The binder covers a mostly helical surface of a DUF6017 domain-containing protein from Eubacteriales. Nonpolar side chains near the target's N-terminus lie among acidic and polar ones, bordered by a later helix and the C-terminal tail.

Target: MDRIELTDAYREIIKENIEYDCMVSRYGKERLDETMELMLEVVLSKRPYIRIAGDDFPREVVKGRFLKINSGHLEYVFDCIDKNTTKVGNIKAYLMAALYNAPATMDSYYRAEVNHDLYGC

Starting minibinder, 94 residues: NEEKEKEKIVKEMKRIVKQMENLVNKAQEVIKPDDKDFKEKFELFKIKIELFKEFLKTYDKFDVEDLKKALKQFKELKDEIRDAFIEALEKLEQ

Modelled complex:
Amino acid sequence: MDRIELTDAYREIIKENIEYDCMVSRYGKERLDETMELMLEVVLSKRPYIRIAGDDFPREVVKGRFLKINSGHLEYVFDCIDKNTTKVGNIKAYLMAALYNAPATMDSYYRAEVNHDLYGC
Amino acid sequence: NEEKEKEKIVKEMKRIVKQMENLVNKAQEVIKPDDKDFKEKFELFKIKIELFKEFLKTYDKFDVEDLKKALKQFKELKDEIRDAFIEALEKLEQ
Repeated sequence: MDRIELTDAYREIIKENIEYDCMVSRYGKERLDETMELMLEVVLSKRPYIRIAGDDFPREVVKGRFLKINSGHLEYVFDCIDKNTTKVGNIKAYLMAALYNAPATMDSYYRAEVNHDLYGC
Repeated sequence: NEEKEKEKIVKEMKRIVKQMENLVNKAQEVIKPDDKDFKEKFELFKIKIELFKEFLKTYDKFDVEDLKKALKQFKELKDEIRDAFIEALEKLEQ
């Protein structure tokens, strides 16, 4: 399998995990594509370690987490970014950290918050 | 409003069917058809997707709780398809 075919395969997996066709109308093509390409860059990385929030993590751990990010995780991350009025010097690094931590953070968040999964889609 | 809630659940189930079809189609496009384990697994996935589509034709005969159970099964199948696709890609990367 060549690199182009591999990239396209992982892009489709990410696209369907985050429900791109539904989410693009809500967040816009530019924002969603930038986020997808960041996720794809992480998934396709050949480095043995990936830096997240200043710490290095084994590549396979980061890849595994990013390949399981769903639309709910993405909605949570975008909500956190949109509510953050603090200036962020490196928005890409912030986004990577938020995406990496979203599954664990959202599990705690949904247990403490309301069930409002009926909006929009 | 029970009918409105059922419509929202069914709309989500239809989106998941589309997502599963897209995943299966892409997987069969990029992974070689001579992989016997891949071929057998993805043909089974296609059968399960068709069974889910038949279920959707008669959704009005089920209450909200039954539809929620079915929605969970739809999500589980999508996860299975995604995981099988990733596993096949990892074998090819090696």

All structures and binding outcomes here are predictions, untested by experiment. The binder meets the target through helices 1 and 3. Each variant is compared with the parent sequence, the best design so far, and only improvements are carried forward. Residues belong to the binder unless marked as the target's.

What does mutating Gln19 to Glu in helix 1 do?

Result: It is expected to hurt. Both side chains rest against target Glu16 and Glu19, but the hydrogen bond to the latter gives way to neighboring negative charges, which probably repel.

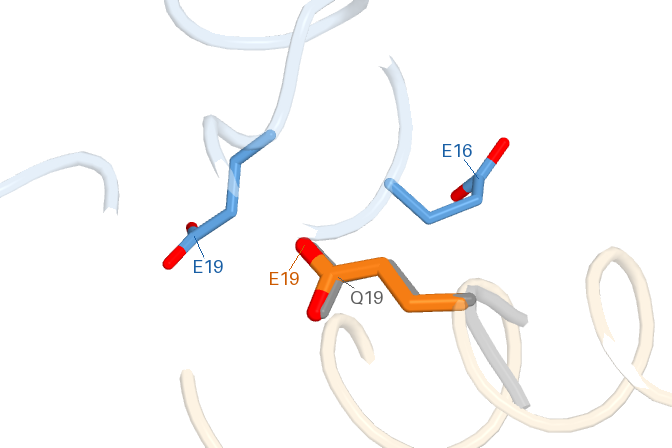
Gln19 to Glu, with the old side chain gray, the new one orange, and target Glu16 and Glu19 blue. Throughout, dashed lines are the polar contacts of just the one model drawn; a bond that most other predictions lack is treated as absent in the text.

How does Ile31 to Val, in a loop, fare?

Result: Little change is expected. Neither side chain keeps a steady hold on the target, which may be why losing a methyl group is tolerated.

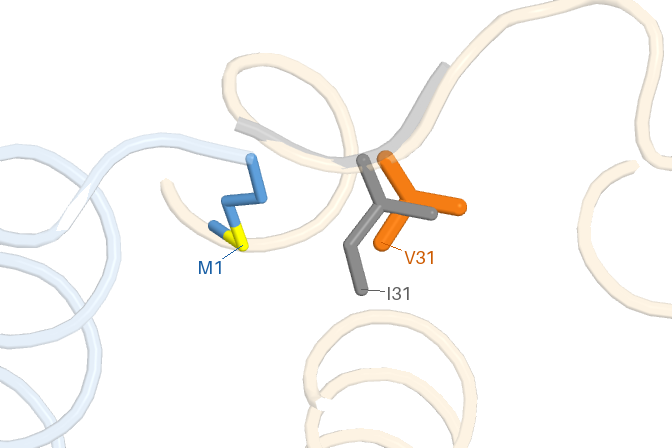
Ile31 to Val, shown with target Met1.

What happens with Gln19 to Met plus Glu93 to Val in helix 3?

Result: The pair is expected to hurt badly. Met19 loses the hydrogen bond to target Glu19. Val93 still touches target Leu6 but gives up the hydrogen bond to target Tyr10 and the salt bridge to target Lys63. Either loss of polar chemistry could be responsible.

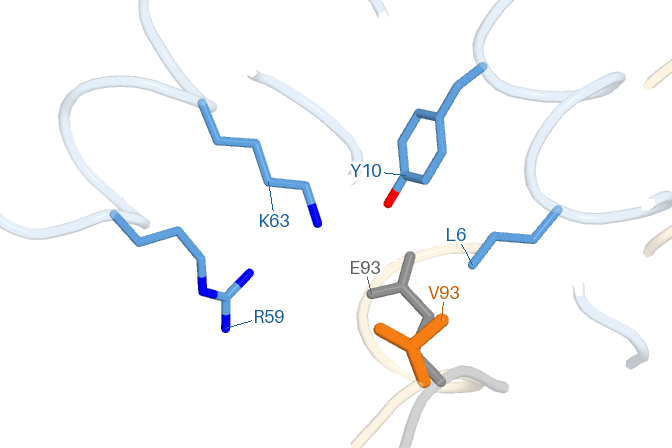
Glu93 to Val, with target Leu6, Tyr10, Arg59 and Lys63.

How does Gln19 to Asn compare?

Result: It is expected to make little difference. The shorter amide only grazes target Glu16 and Glu19, suggesting that glutamine's hydrogen bond is dispensable.

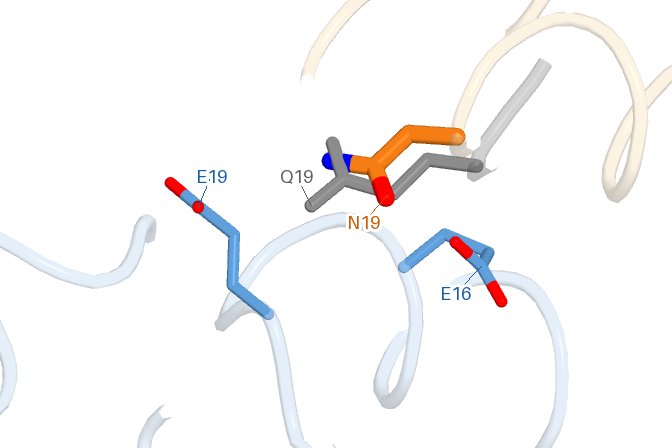
Gln19 to Asn, with target Glu16 and Glu19.

What does Lys78 to Phe do in helix 3?

Result: This mutation is expected to help, and it joins the parent sequence. Lysine's hydrogen bond to the backbone of target Glu16 is replaced by a ring lying against target Glu16 and Asn17. A broad aromatic face seems to suit this patch, since even polar residues offer surface to pack against.

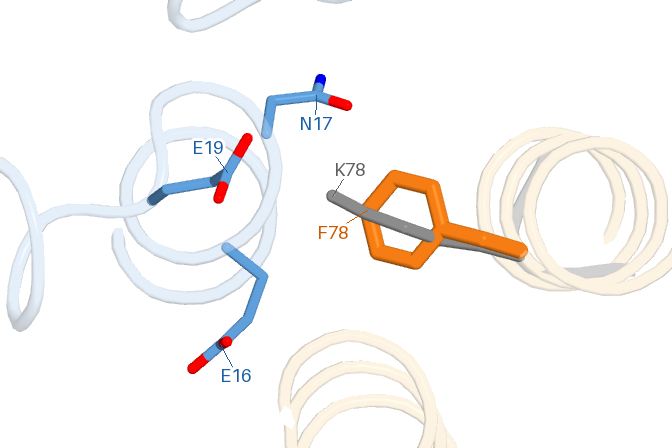
Lys78 to Phe, with target Glu16, Asn17 and Glu19.

What about Glu12 to Asp in helix 1 with Phe85 to Tyr in helix 3?

Result: Together they are expected to hurt. Position 12 loses a faint contact with target Asp117, while Tyr85 keeps target Ile13 but leaves target Ala9. A hydroxyl may fit this nonpolar spot poorly, though its effect is not isolated.

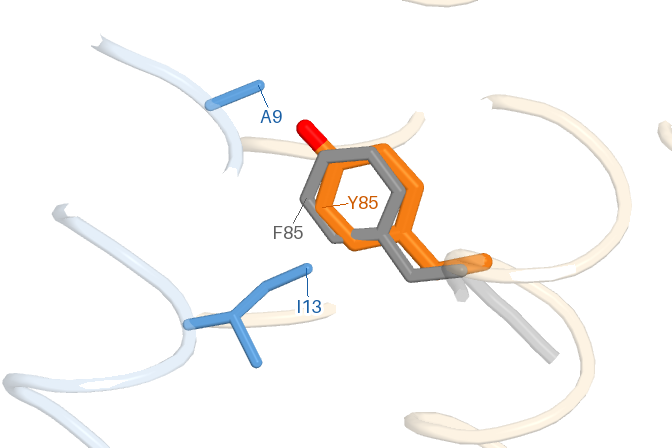
Phe85 to Tyr, with target Ala9 and Ile13.

How do Ile86 to Val and Glu93 to Arg, both in helix 3, fare?

Result: They are expected to hurt greatly. Val86 keeps target Leu67 but loses target Ile13. Arg93 hydrogen-bonds to the backbone of target Val43 and Leu44, but trades a salt bridge for likely repulsion from target Arg3, Arg59 and Lys63.

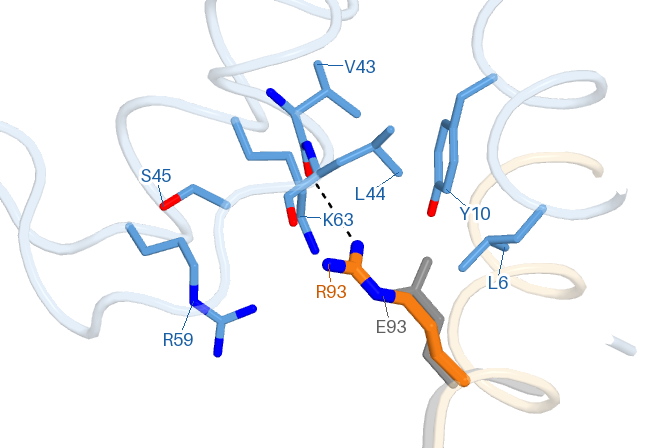
Glu93 to Arg, with target Leu6, Tyr10, Val43, Leu44, Ser45, Arg59 and Lys63.

What follows from Arg15 to Asp in helix 1?

Result: The swap is expected to hurt. Arginine forms a salt bridge with target Glu19 and a hydrogen bond to the backbone of target Cys121. Aspartate merely brushes target Cys22, apparently lacking both the reach and the charge to replace it.

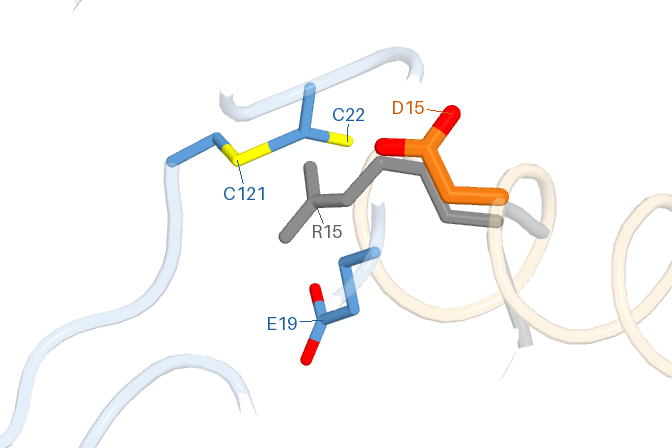
Arg15 to Asp, with target Glu19, Cys22 and Cys121.

What do Glu12 to Asn and Phe85 to Val do together?

Result: This variant is expected to hurt. Asn12 has no steady partner, and the smaller Val85 loses target Ala9. The binder shifts, giving Lys26 a salt bridge to target Glu12 but breaking Asn22's hydrogen bond to target Glu16. The phenyl ring may help seat the binder.

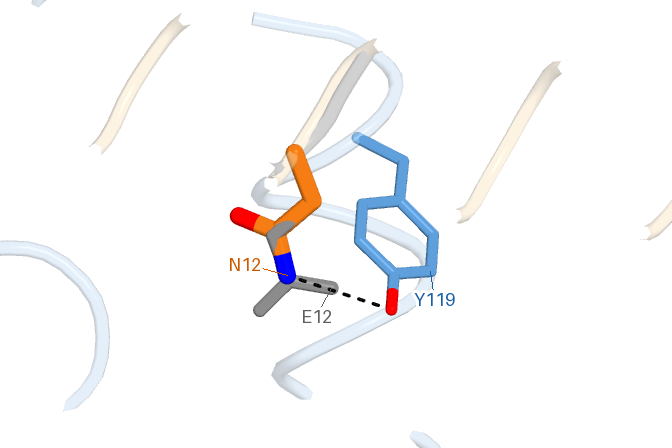
Glu12 to Asn, with target Tyr119 and the old binder overlaid on the new pose.

What happens with Lys75 to His and Phe78 to Asp in helix 3?

Result: These are expected to hurt severely. His75 loses a light touch on target Asp117, and Asp78 abandons the ring's contacts with target Glu16 and Asn17. A short acid is plausibly a poor match for this acidic patch.

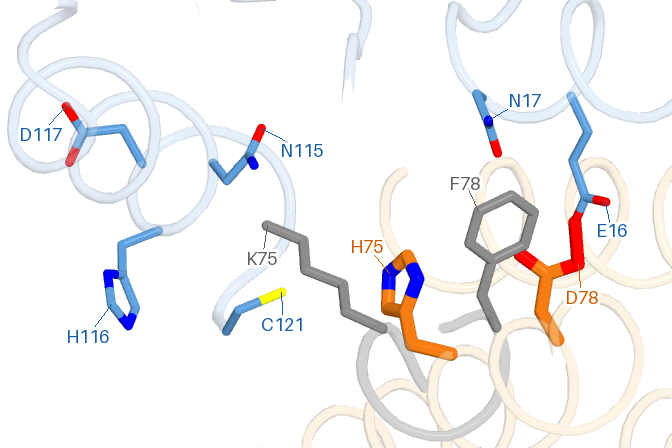
Phe78 to Asp and Lys75 to His, with target Glu16, Asn17, Asn115, His116, Asp117 and Cys121.

How does Lys11 to Phe in helix 1 fare alongside Ile86 to Phe?

Result: The combination is expected to hurt considerably. Positions 11 and 15 both stop packing against target Cys121. Phe86 keeps target Leu67 but exchanges target Ile13 for target Tyr10 and Lys63. The ring may be too bulky there, though either mutation could be at fault.

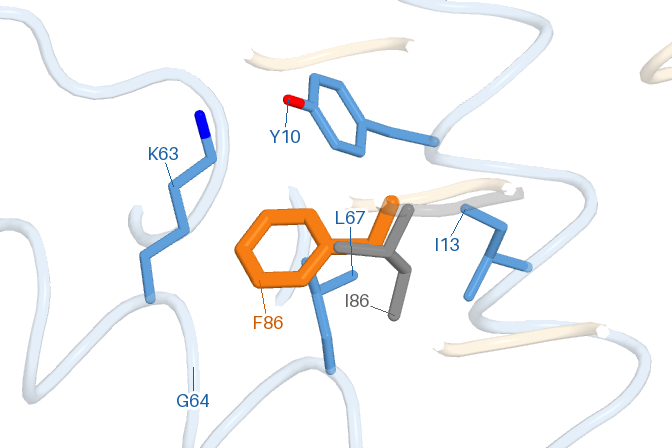
Ile86 to Phe, with target Tyr10, Ile13, Lys63, Gly64 and Leu67.

What about Arg15 to Val with Glu90 to Asp in helix 3?

Result: They are expected to hurt. Asp90, like glutamate, pairs with target Lys63 while sitting near the like charge of target Glu60. Val15 loses the salt bridge to target Glu19, making it the likelier cause.

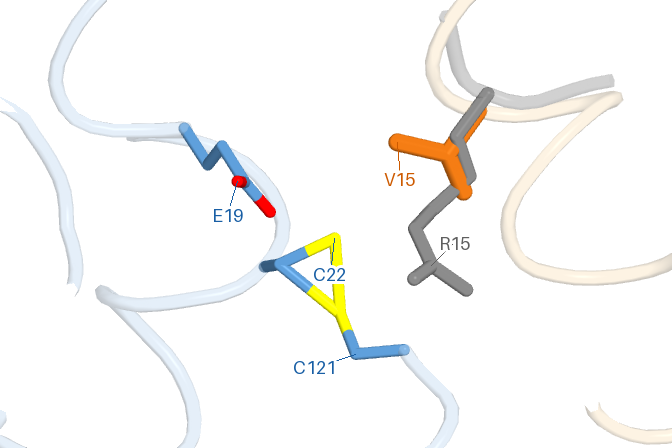
Arg15 to Val, with target Glu19, Cys22 and Cys121.

What comes of Arg15 to Met plus Arg82 to Lys in helix 3?

Result: This pair is expected to hurt. Lys82 preserves contact with target Ile13 and a hydrogen bond to target Asn17, although Phe78 loses the latter residue. Met15 reaches target Glu19 without a salt bridge, hinting that length cannot replace charge.

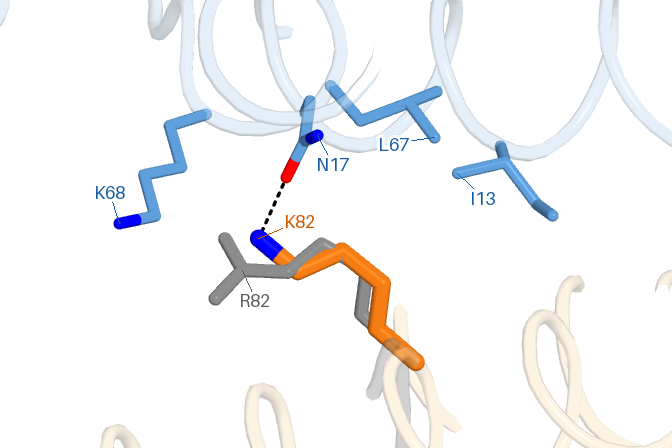
Arg82 to Lys, with target Ile13, Asn17, Leu67 and Lys68.

How does Lys8 to Val in helix 1 fare with Phe78 to Arg?

Result: The variant is expected to hurt. Position 8 only skims the target's tail either way. Arg78 finds no steady partner, so lost ring packing against target Glu16 and Asn17 is the probable cost.

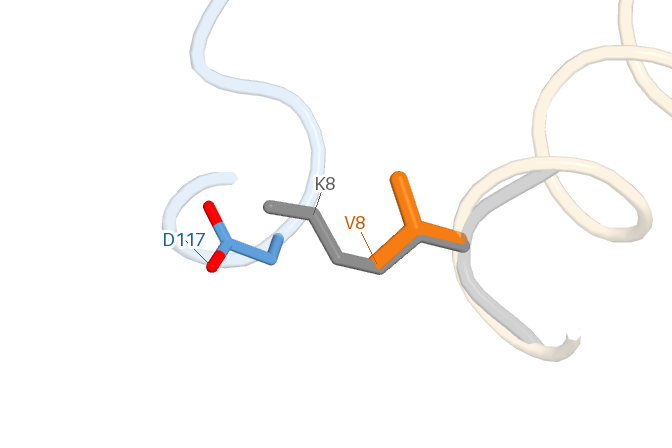
Lys8 to Val, with target Asp117 and the old binder overlaid on the new pose.

What do Lys8 to Ala and the loop mutation Asp63 to Thr do?

Result: They are expected neither to help nor to hurt. Only a glancing contact between Lys8 and target Leu118 disappears, and position 63 stays outside the interface.

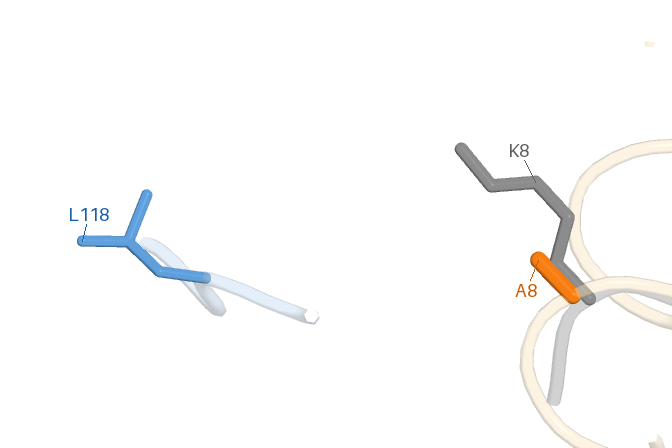
Lys8 to Ala, with target Leu118.

What happens with Leu23 to Arg in helix 1 and Asp83 to Tyr in helix 3?

Result: These are expected to hurt badly, and the binder can no longer be placed reliably. In the parent sequence, Leu23 nestles against target Glu12, Ile13 and Glu16, while Asp83 hardly reaches target Lys68. Arginine may disrupt that central packing, but the new contacts are unknown.

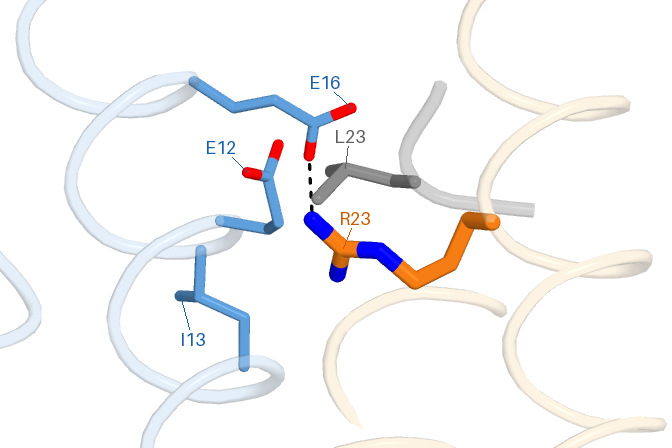
Leu23 to Arg, with target Glu12, Ile13 and Glu16.

How do Glu12 to Asn and Gln19 to Ser fare together?

Result: They are expected to help, and both enter the parent sequence. Gln19 only rests against target Glu16 in this background, whereas serine's hydroxyl adds a hydrogen bond to it. Asn12 lightly touches target Glu19 and Leu118 and removes a negative charge near an acidic surface. Either change could contribute.

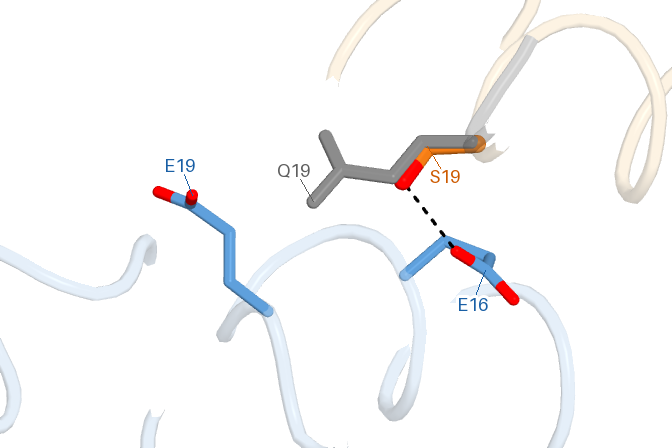
Gln19 to Ser, with target Glu16 and Glu19.

What about Ile47 to Glu in helix 2 with Phe78 to Tyr?

Result: This variant is expected to help and becomes the parent sequence. Tyr78 stays against target Glu16 and hydrogen-bonds to the side chain and backbone of target Asn17, while Arg82 loses its own bond there. Position 47 makes no steady target contact, so tyrosine is the likelier contributor, though it is not tested alone.

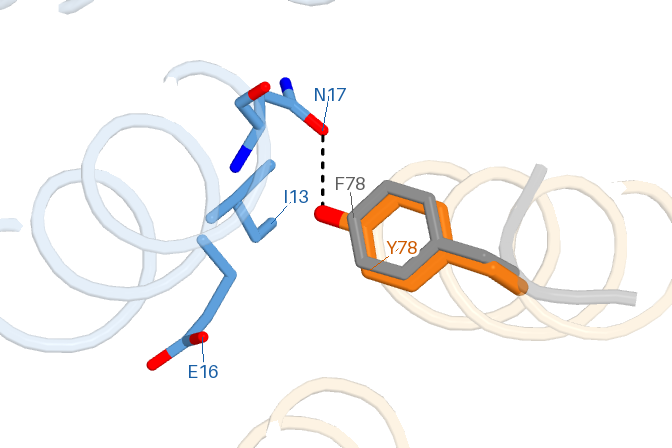
Phe78 to Tyr, with target Ile13, Glu16 and Asn17.

What do Leu71 to Val and Leu92 to Ala do in helix 3?

Result: No real change is expected. Val71 grazes target Asp117 and Leu118, while Ala92 loses most of leucine's contact with target Met1. New hydrogen bonds from Glu5 and Asn12 to the target's tail bring no net gain.

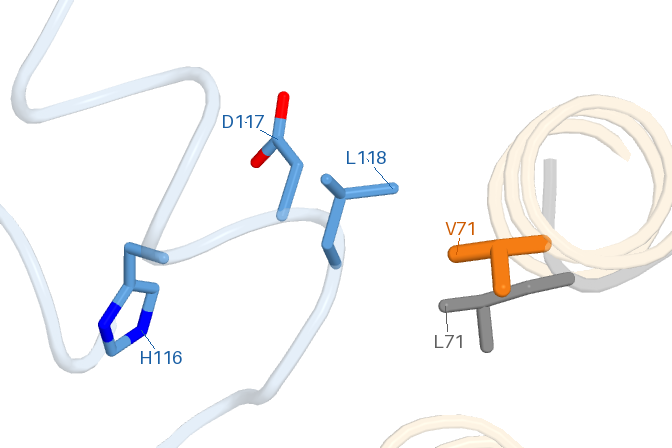
Leu71 to Val, with target His116, Asp117 and Leu118.

The best design carries Glu12 to Asn, Gln19 to Ser, Ile47 to Glu and Lys78 to Tyr. Its interface is confidently modelled and predicted to be far better than the starting one.

Final sequence: NEEKEKEKIVKNMKRIVKSMENLVNKAQEVIKPDDKDFKEKFELFKEKIELFKEFLKTYDKFDVEDLKKALKQFKELYDEIRDAFIEALEKLEQ

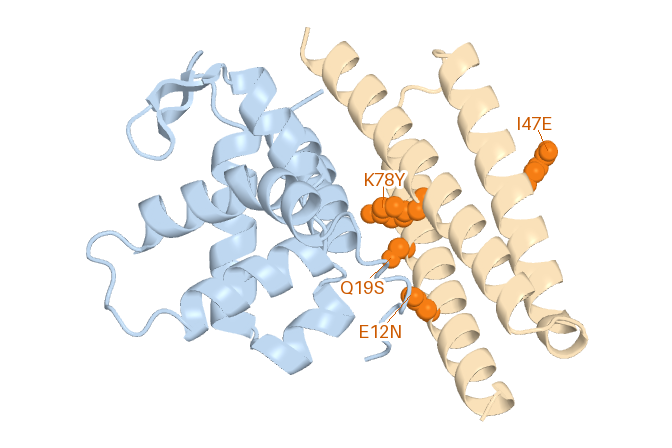
The final complex, with the target pale blue, the binder pale orange, and side chains that differ from the start as orange spheres.

Against this target, the predictions favor a nonpolar center: Leu23 and Phe85 over target Ile13, Ile86 against target Leu67, and Leu89 across target Met1, Leu6, Ala9 and Tyr10. Beside it, they favor an aromatic ring at position 78, with tyrosine able to hydrogen-bond to target Asn17, and neutral hydrogen-bond donors such as Ser19 and Asn22 facing target Glu16. Complementary charges hold the ends, with Arg15 meeting target Glu19 and Glu93 meeting target Arg59 and Lys63.

The predictions argue against acids at positions 15 and 19. Less certainly, because the mutations come in pairs, they also disfavor uncharged residues at 15, arginine at 23, charged residues at 78, tyrosine or valine at 85, resizing Ile86, and losing the acid at 93.